User: How does this 63-residue minibinder sit on its target, dihydrofolate reductase?

Target sequence: MIASVFVGTSLDGFIARADDSFDFLPEGGGEPHGYDEFMASVGALVIGRRTFDVVLGFAVWPFGGKPVIVLTTRPMPSVPAGAVVERMSGEPREVVAALSARGIGHIYVDGGATVQSFLRAGCIHRIIVTRAPVLIGQGIPLFGPLASDIVLRHIGTRHFQSGLVQSEYHVVGASEPGRDIEPLWLS

Starting design: MSDEDFNQIEVDLAKGWAAKNGGTEVEILKFDREENELYFRFRGKKYVLSRFQSIVKVKEVKE

The two are predicted to dock like this:
């Protein structure tokens, strides 16, 4: 199984403000930058409860019928019509093993705390970060403390007229995915 | 991706938004490829839908 991060941040590394707002990310619908192609390859999302609650507040449910795994021990609220949502708990490697046993070959891990815990467990194989041309100085960080350095292999970087800069990295020494990782934009 | 594929994603999201806001019908007006925005009408008012990854915004357009 491959686990990927695909996320937009401020230049200084935040995915949201402290109040979970993200008004600093492109308004008016930023250029296509591989998100739809990435999502087409994803078998399930894995997100924390805080991220799930933020998504429930969006104008509309953004994931269609794609399975969303919410990491929580709390009871689940009602979900939008057409959404496919499942609660799960456990350590990152246990979650990966359970989803792999169900035949899921690619998971999309999102949310600062969830990404950080999966990184520490060696469960992340690929990181795609789209940096917006803005500094916000504080907020919810994408990355956090590590027990030791995690070495990345740079795959590619591209930029857009909006000022977005997107980079892909593969994680060196992550758990064996059982197959080669295909770069997002190298077809 | 073809323009039709992008339009269908935004069209489906606009319909989902309309259902969440108590309606069933939207009139698709245009898709602005330069701004990556879908314009539509719902209950006589004009709206624009935009996306950045999973983030979906819908705003009323004053006429």
């Amino acid at each position: 199984m491959i686990a990927s991060v695909f996320v937009g941040t401020s230049l200084d590394g935040f995915i949201a403000r402290a109040d979970d707002s993200f008004d600093f990310l492109p308004e008016g619908g930023g250029e296509p930058h591989g998100y739809d192609e990435f999502m087409a390859s994803v078998g399930a999302l894995v997100i924390g409860r805080r991220t799930f609650d933020v998504v429930l507040g969006f104008a509309v449910w953004p994931f269609g019928g794609k399975p969303v795994i919410v990491l929580t021990t709390r009871p689940m609220p009602s979900v939008p019509a057409g959404a496919v949502v499942e609660r799960m708990s456990g350590e990152p490697r246990e979650v990966v093993a359970a989803l792999s046993a169900r035949g899921i070959g690619h998971i999309y891990v999102d949310g600062g705390a969830t990404v950080q815990s999966f990184l520490r467990a060696g469960c992340i194989h690929r990181i795609i970060v789209t940096r917006a041309p803005v500094l916000i100085g504080q907020g919810i960080p994408l990355f956090g403390p590590l027990a030791s350095d995690i070495v990345l292999r740079h795959i590619g970087t591209r930029h857009f007229q909006s000022g977005l800069v997107q980079s892909e990295y593969h994680v060196v020494g992550a758990s064996e995915p059982g197959r080669d990782i295909e770069p997002l934009w190298l077809s | 991706m073809s323009d039709e594929d992008f339009n269908q994603i935004e069209v489906d999201l606009a319909k989902g938004w309309a259902a969440k806001n108590g309606g069933t019908e939207v009139e698709i007006l245009k898709f602005d490829r330069e701004e990556n925005e879908l314009y539509f009408r719902f209950r006589g008012k004009k709206y624009v839908l935009s996306r950045f990854q999973s983030i979906v915004k819908v705003k009323e357009v004053k006429e």

Reply: Binder F52, Q53, S54 and I55, around the turn between strands 3 and 4, form the centre of the interface, against target residues that include F6, F22, L25, H33 and F63. Binder helix 1 runs from target D36 across to target A59 and V60. Salt bridges join binder R51 to target D36 and binder K59 to target E27. All structures and outcomes here are predictions, with no binding measurements behind them. Each step is compared with the parent sequence, meaning the best design up to that point.

User: What does K59N do?

Reply: K59N is predicted to be harmful. The strand 4 lysine pairs with target E27, and with a shorter, neutral asparagine the binder cannot be placed reliably. Losing the charge pair is a likely cause.

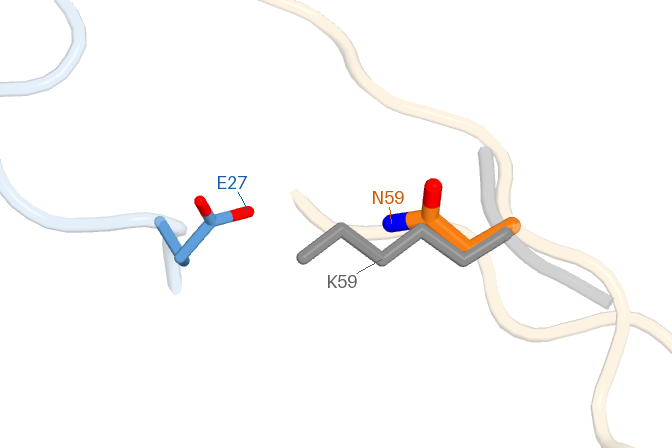
K59N is shown with target E27, with the old side chain in gray, the new one in orange and the target in blue. Dashes in these pictures mark polar contacts in a single prediction; the text counts only contacts that most of the models share.

User: And S54I?

Reply: The prediction for S54I is very harmful. The loop serine rests against target P62 and F63, whereas the variant has no dependable binding mode. A bulkier, branched side chain may not fit this turn.

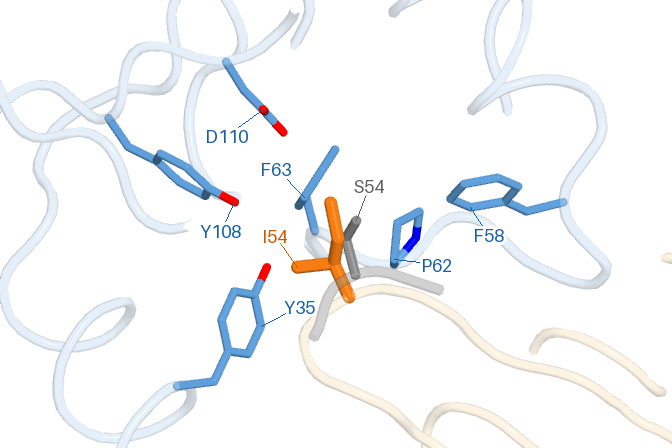
S54I, laid onto the parent's pose, is shown with target Y35, F58, P62, F63, Y108 and D110.

User: How does Q53E fare?

Reply: Q53E is expected to be harmful. This loop glutamine lies against target F6, V7, H33 and Y35, and hydrogen-bonds to H33 and the backbone of G8. With glutamate, the pose becomes uncertain. Glutamate has nearly the same shape, but it is charged and lacks the amide's hydrogen-bond donor, which suggests that shape alone is not enough.

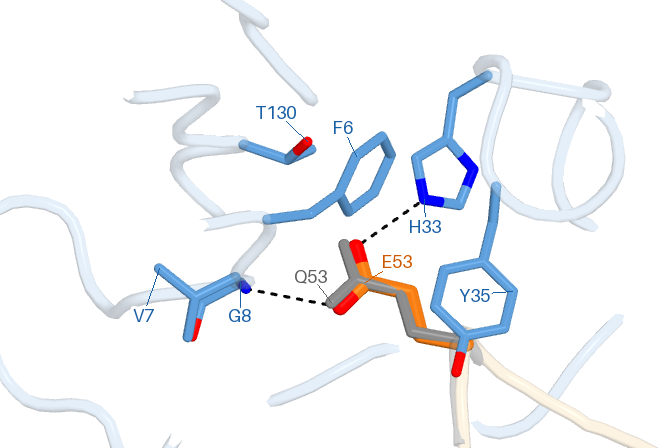
Q53E is shown among target F6, V7, G8, H33, Y35 and T130.

User: What about K59M?

Reply: K59M comes out as harmful in the predictions. Methionine keeps much of lysine's length but cannot form the salt bridge to target E27, and no clear pose emerges. Together with the asparagine result, this points to the positive charge as the useful feature.

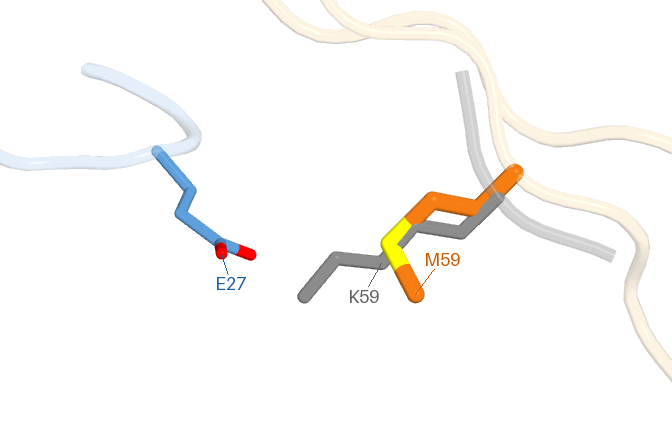
K59M is shown beside target E27.

User: What happens with I9R?

Reply: I9R is predicted to be harmless, ranking about level with the parent sequence, and is not kept. The helix 1 isoleucine touches target D36. Arginine retains that contact and adds a salt bridge, whose benefit may be offset by the cost of ordering a flexible side chain and stripping water from the charges.

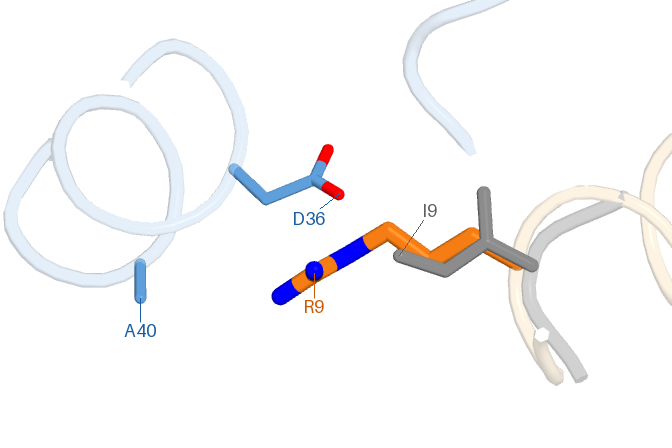
I9R is shown with target D36 and A40.

User: And Q53S?

Reply: A strongly harmful effect is predicted for Q53S. Serine is probably too short to reproduce glutamine's packing or its hydrogen bonds to target G8 and H33, and the binder's placement becomes unreliable. Being polar does not seem to suffice here.

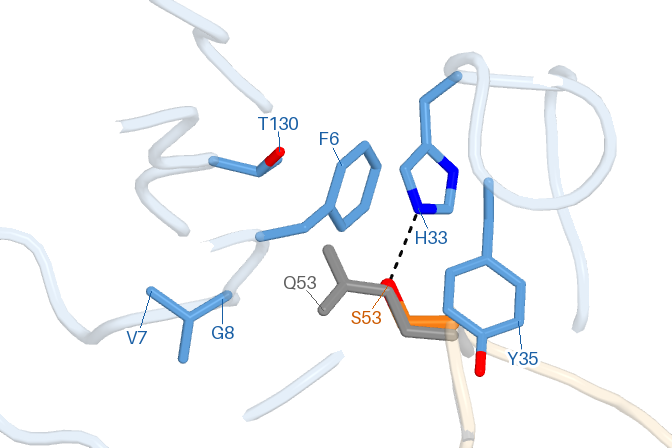
Q53S is shown among target F6, V7, G8, H33, Y35 and T130.

User: What does K57N do?

Reply: K57N is predicted to be very harmful. This strand 4 lysine only grazes target E27, yet the asparagine variant has no well-defined pose. So light a contact does not explain the size of the loss, though longer-range attraction to the acidic side chain may contribute.

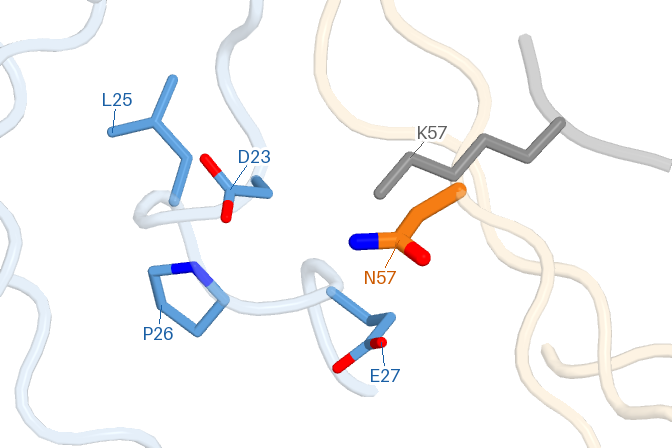
K57N is shown near target D23, L25, P26 and E27.

User: How about F31I?

Reply: F31I is predicted to be helpful, and it enters the parent sequence. Neither side chain at this strand 1 position keeps a lasting contact with the target. Elsewhere, binder F6 now meets target E37, binder F52 meets target G29, and binder V56 forms a backbone-to-backbone hydrogen bond with target A59. The effect looks indirect, perhaps through a change in the binder's own packing.

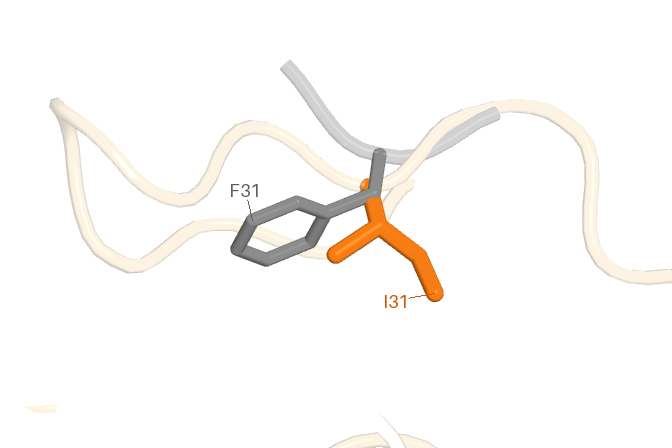
F31I is shown with no target residue close enough to draw.

User: What comes of G16M?

Reply: G16M is expected to be harmful and is dropped. The helix 1 glycine hardly reaches target V60, while methionine lies against both V60 and W61. Binder S50 and R51 also gain contacts with target E27, but binder E37 and S50 leave target G28, and binder F6 leaves target E37. The added bulk may shift the binder at a net cost.

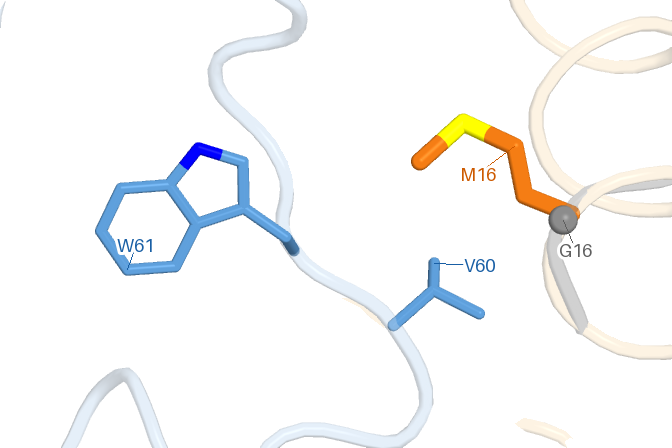
G16M is shown with target V60 and W61.

User: And N36K?

Reply: The predictions rate N36K as very harmful. The strand 2 asparagine skims the target loop from G28 to P32, and with lysine the binder has no trustworthy placement. A long, charged side chain may be hard to accommodate there, even with acidic target E31 nearby, but the contacts do not settle the cause.

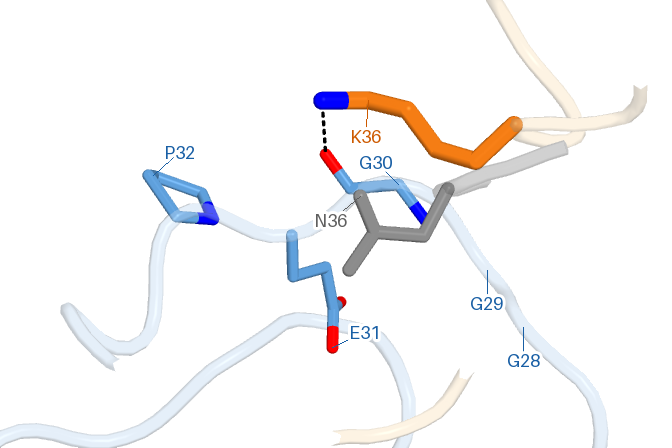
N36K is shown along target G28, G29, G30, E31 and P32.

User: What does E34K do?

Reply: E34K is predicted to be helpful and joins F31I in the parent sequence. This loop position only brushes target G30, E31 and P32, both before and after the mutation. Binder K57 now rests against target E27, while binder F52 loses its contact with target G29. Reversing the charge plausibly eases repulsion from this acidic stretch of the target, although no new salt bridge appears.

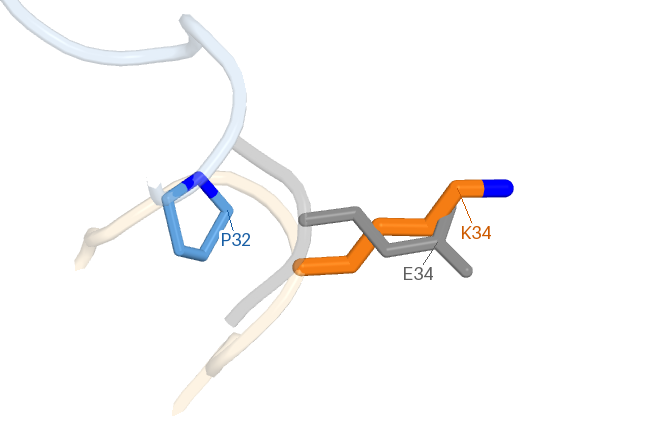
E34K is shown near target P32.

User: How does N36L fare?

Reply: N36L looks harmless in the predictions, with no clear gain, so the parent sequence stays. Where asparagine lightly touches target G30 and P32, leucine sits against E31 and P32. Binder F52 regains target G29, but binder Q53 loses its packing against target H33, so the changes may cancel. Tolerance of leucine suggests that lysine's problem is its charge or extra reach.

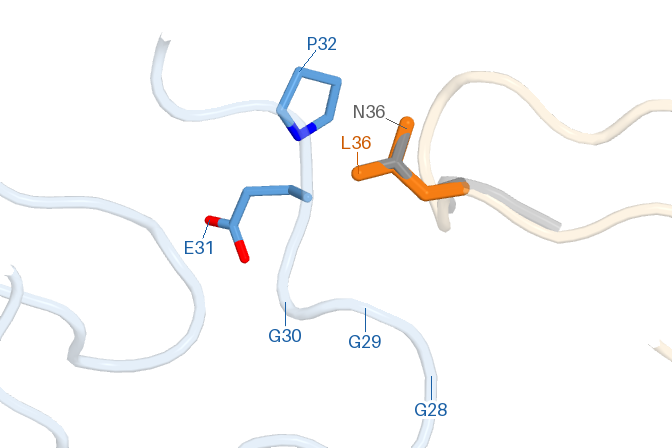
N36L is shown along target G28, G29, G30, E31 and P32.

User: What about Q53E on the F31I+E34K parent sequence?

Reply: Here Q53E is predicted to be very harmful. Glutamine has the same packing and hydrogen bonds to target G8 and H33 as at the start, and glutamate again leaves the pose unresolved. The mutations carried forward do not appear to relax the need for a neutral amide.

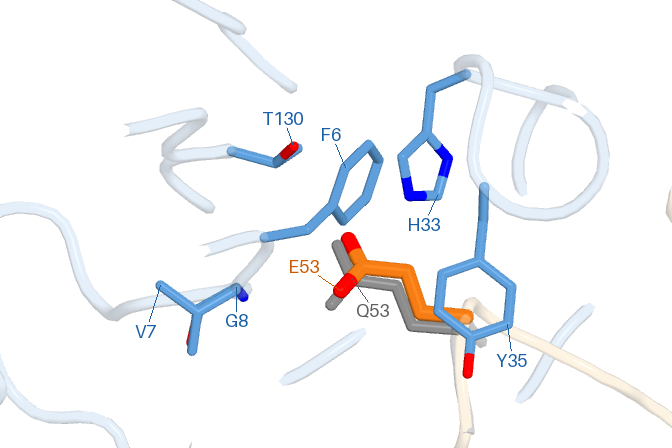
Q53E, laid onto the parent's pose, is shown with target F6, V7, G8, H33, Y35 and T130.

User: And K57S?

Reply: K57S has a strongly harmful predicted effect. The lysine lies against target E27 in this parent sequence, and the serine variant cannot be positioned with confidence. Serine and asparagine both remove length and positive charge, so either property could be what matters.

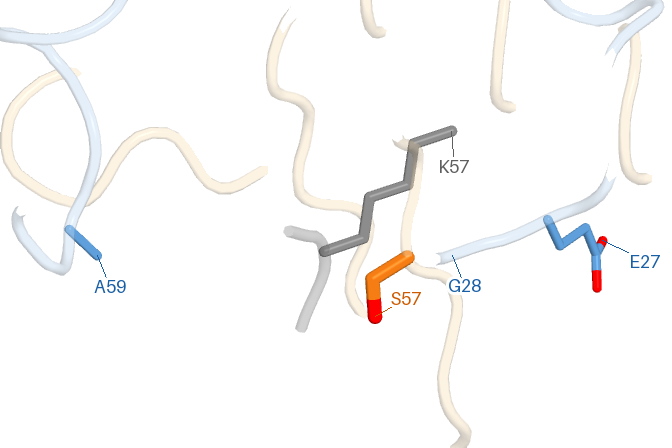
K57S is shown with target E27, G28 and A59.

User: What happens with E10R?

Reply: E10R is predicted to be very helpful and is carried forward. The helix 1 glutamate makes no persistent target contact, whereas arginine forms a salt bridge with target D36. Binder F6 moves from target D36 and E37 to P32, binder N36 also settles against P32, and binder R51 meets target Y35. Binder S50 gives up a hydrogen bond to the backbone of target E27. Replacing a like charge with an opposite one near the acidic target helix probably drives the gain.

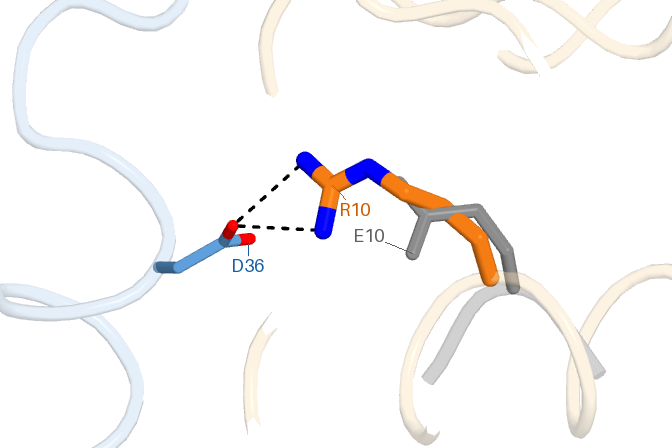
E10R is shown with target D36.

User: What does F52T do?

Reply: F52T is expected to be very harmful. The strand 3 phenylalanine nestles among target G8, L25, P26, G29, H33 and L164, while threonine offers only a hydrogen bond to the backbone of target G28. Binder E35 gains a backbone hydrogen bond to target G30, but binder L13, N36 and Q53 lose target V60, P32 and V7, respectively. The ring seems to anchor the binder in a largely nonpolar pocket that threonine cannot fill.

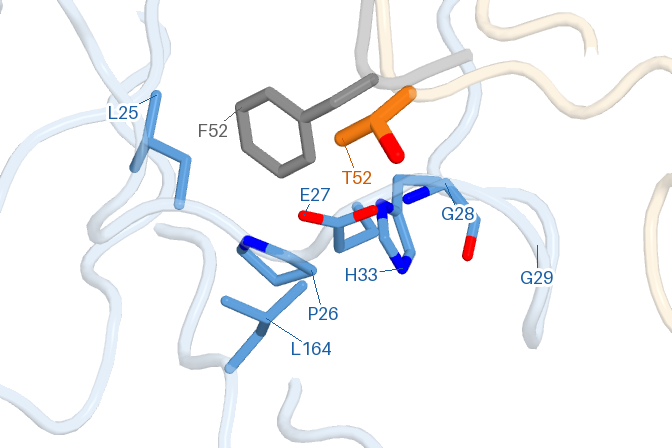
F52T is shown with target L25, P26, E27, G28, G29, H33 and L164.

User: And S50E?

Reply: S50E is predicted to be harmless but no real improvement, and is not kept. Like the strand 3 serine, glutamate touches target G28, and it adds a hydrogen bond to that residue's backbone. It also brings a negative charge close to target E27, which may cancel the benefit. Meanwhile, contact with target P62 passes from binder V56 to binder L13.

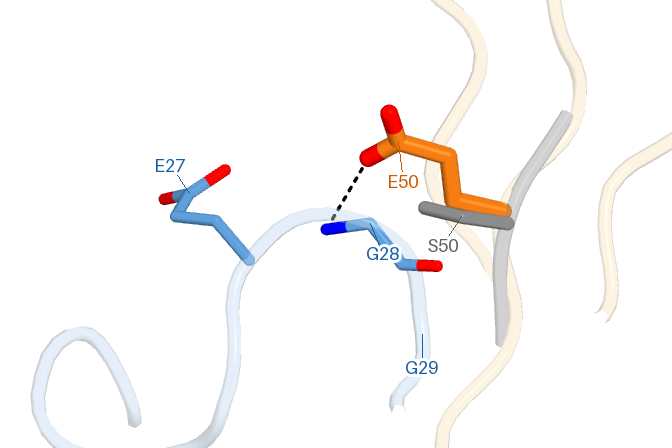
S50E is shown beside target E27, G28 and G29.

User: Which design ranks best overall?

Reply: F31I+E34K+E10R ranks far above the starting design, and its interface is predicted with confidence.

Final design: MSDEDFNQIRVDLAKGWAAKNGGTEVEILKIDRKENELYFRFRGKKYVLSRFQSIVKVKEVKE

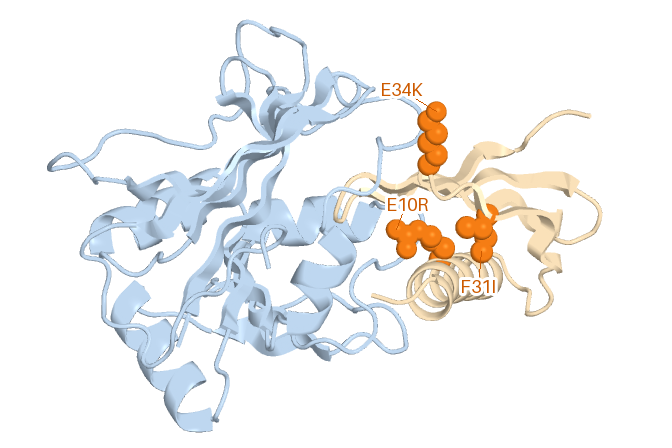
The whole final complex is shown with the target in pale blue, the binder in pale orange and the F31I+E34K+E10R side chains as orange spheres.

User: What does this target want from a binder?

Reply: The predictions favor a large hydrophobic ring at binder position 52, a neutral glutamine at 53 for hydrogen bonds to target G8 and H33, and a small residue such as serine at 54. Binder L13, W17, K20, I55, V56 and V58 cover the target loop from F58 to P62, though no step tests them.

They also favor positive charge at particular binder positions: arginine at 10, joining R51 at target D36, and lysine at 34, 57 and 59. The lysines at 57 and 59 are supported by their substitutions, although neither is among the final design's main contacts. Away from the interface, isoleucine is preferred to phenylalanine at binder position 31.

The changes to avoid in the binder are shrinking F52, shortening Q53 or making it acidic, adding bulk at 16 or 54, neutralizing K57 or K59, and placing lysine at 36. Extra local contacts do not guarantee better predicted binding, as I9R, N36L and S50E show, so each mutation has to be judged across the whole interface.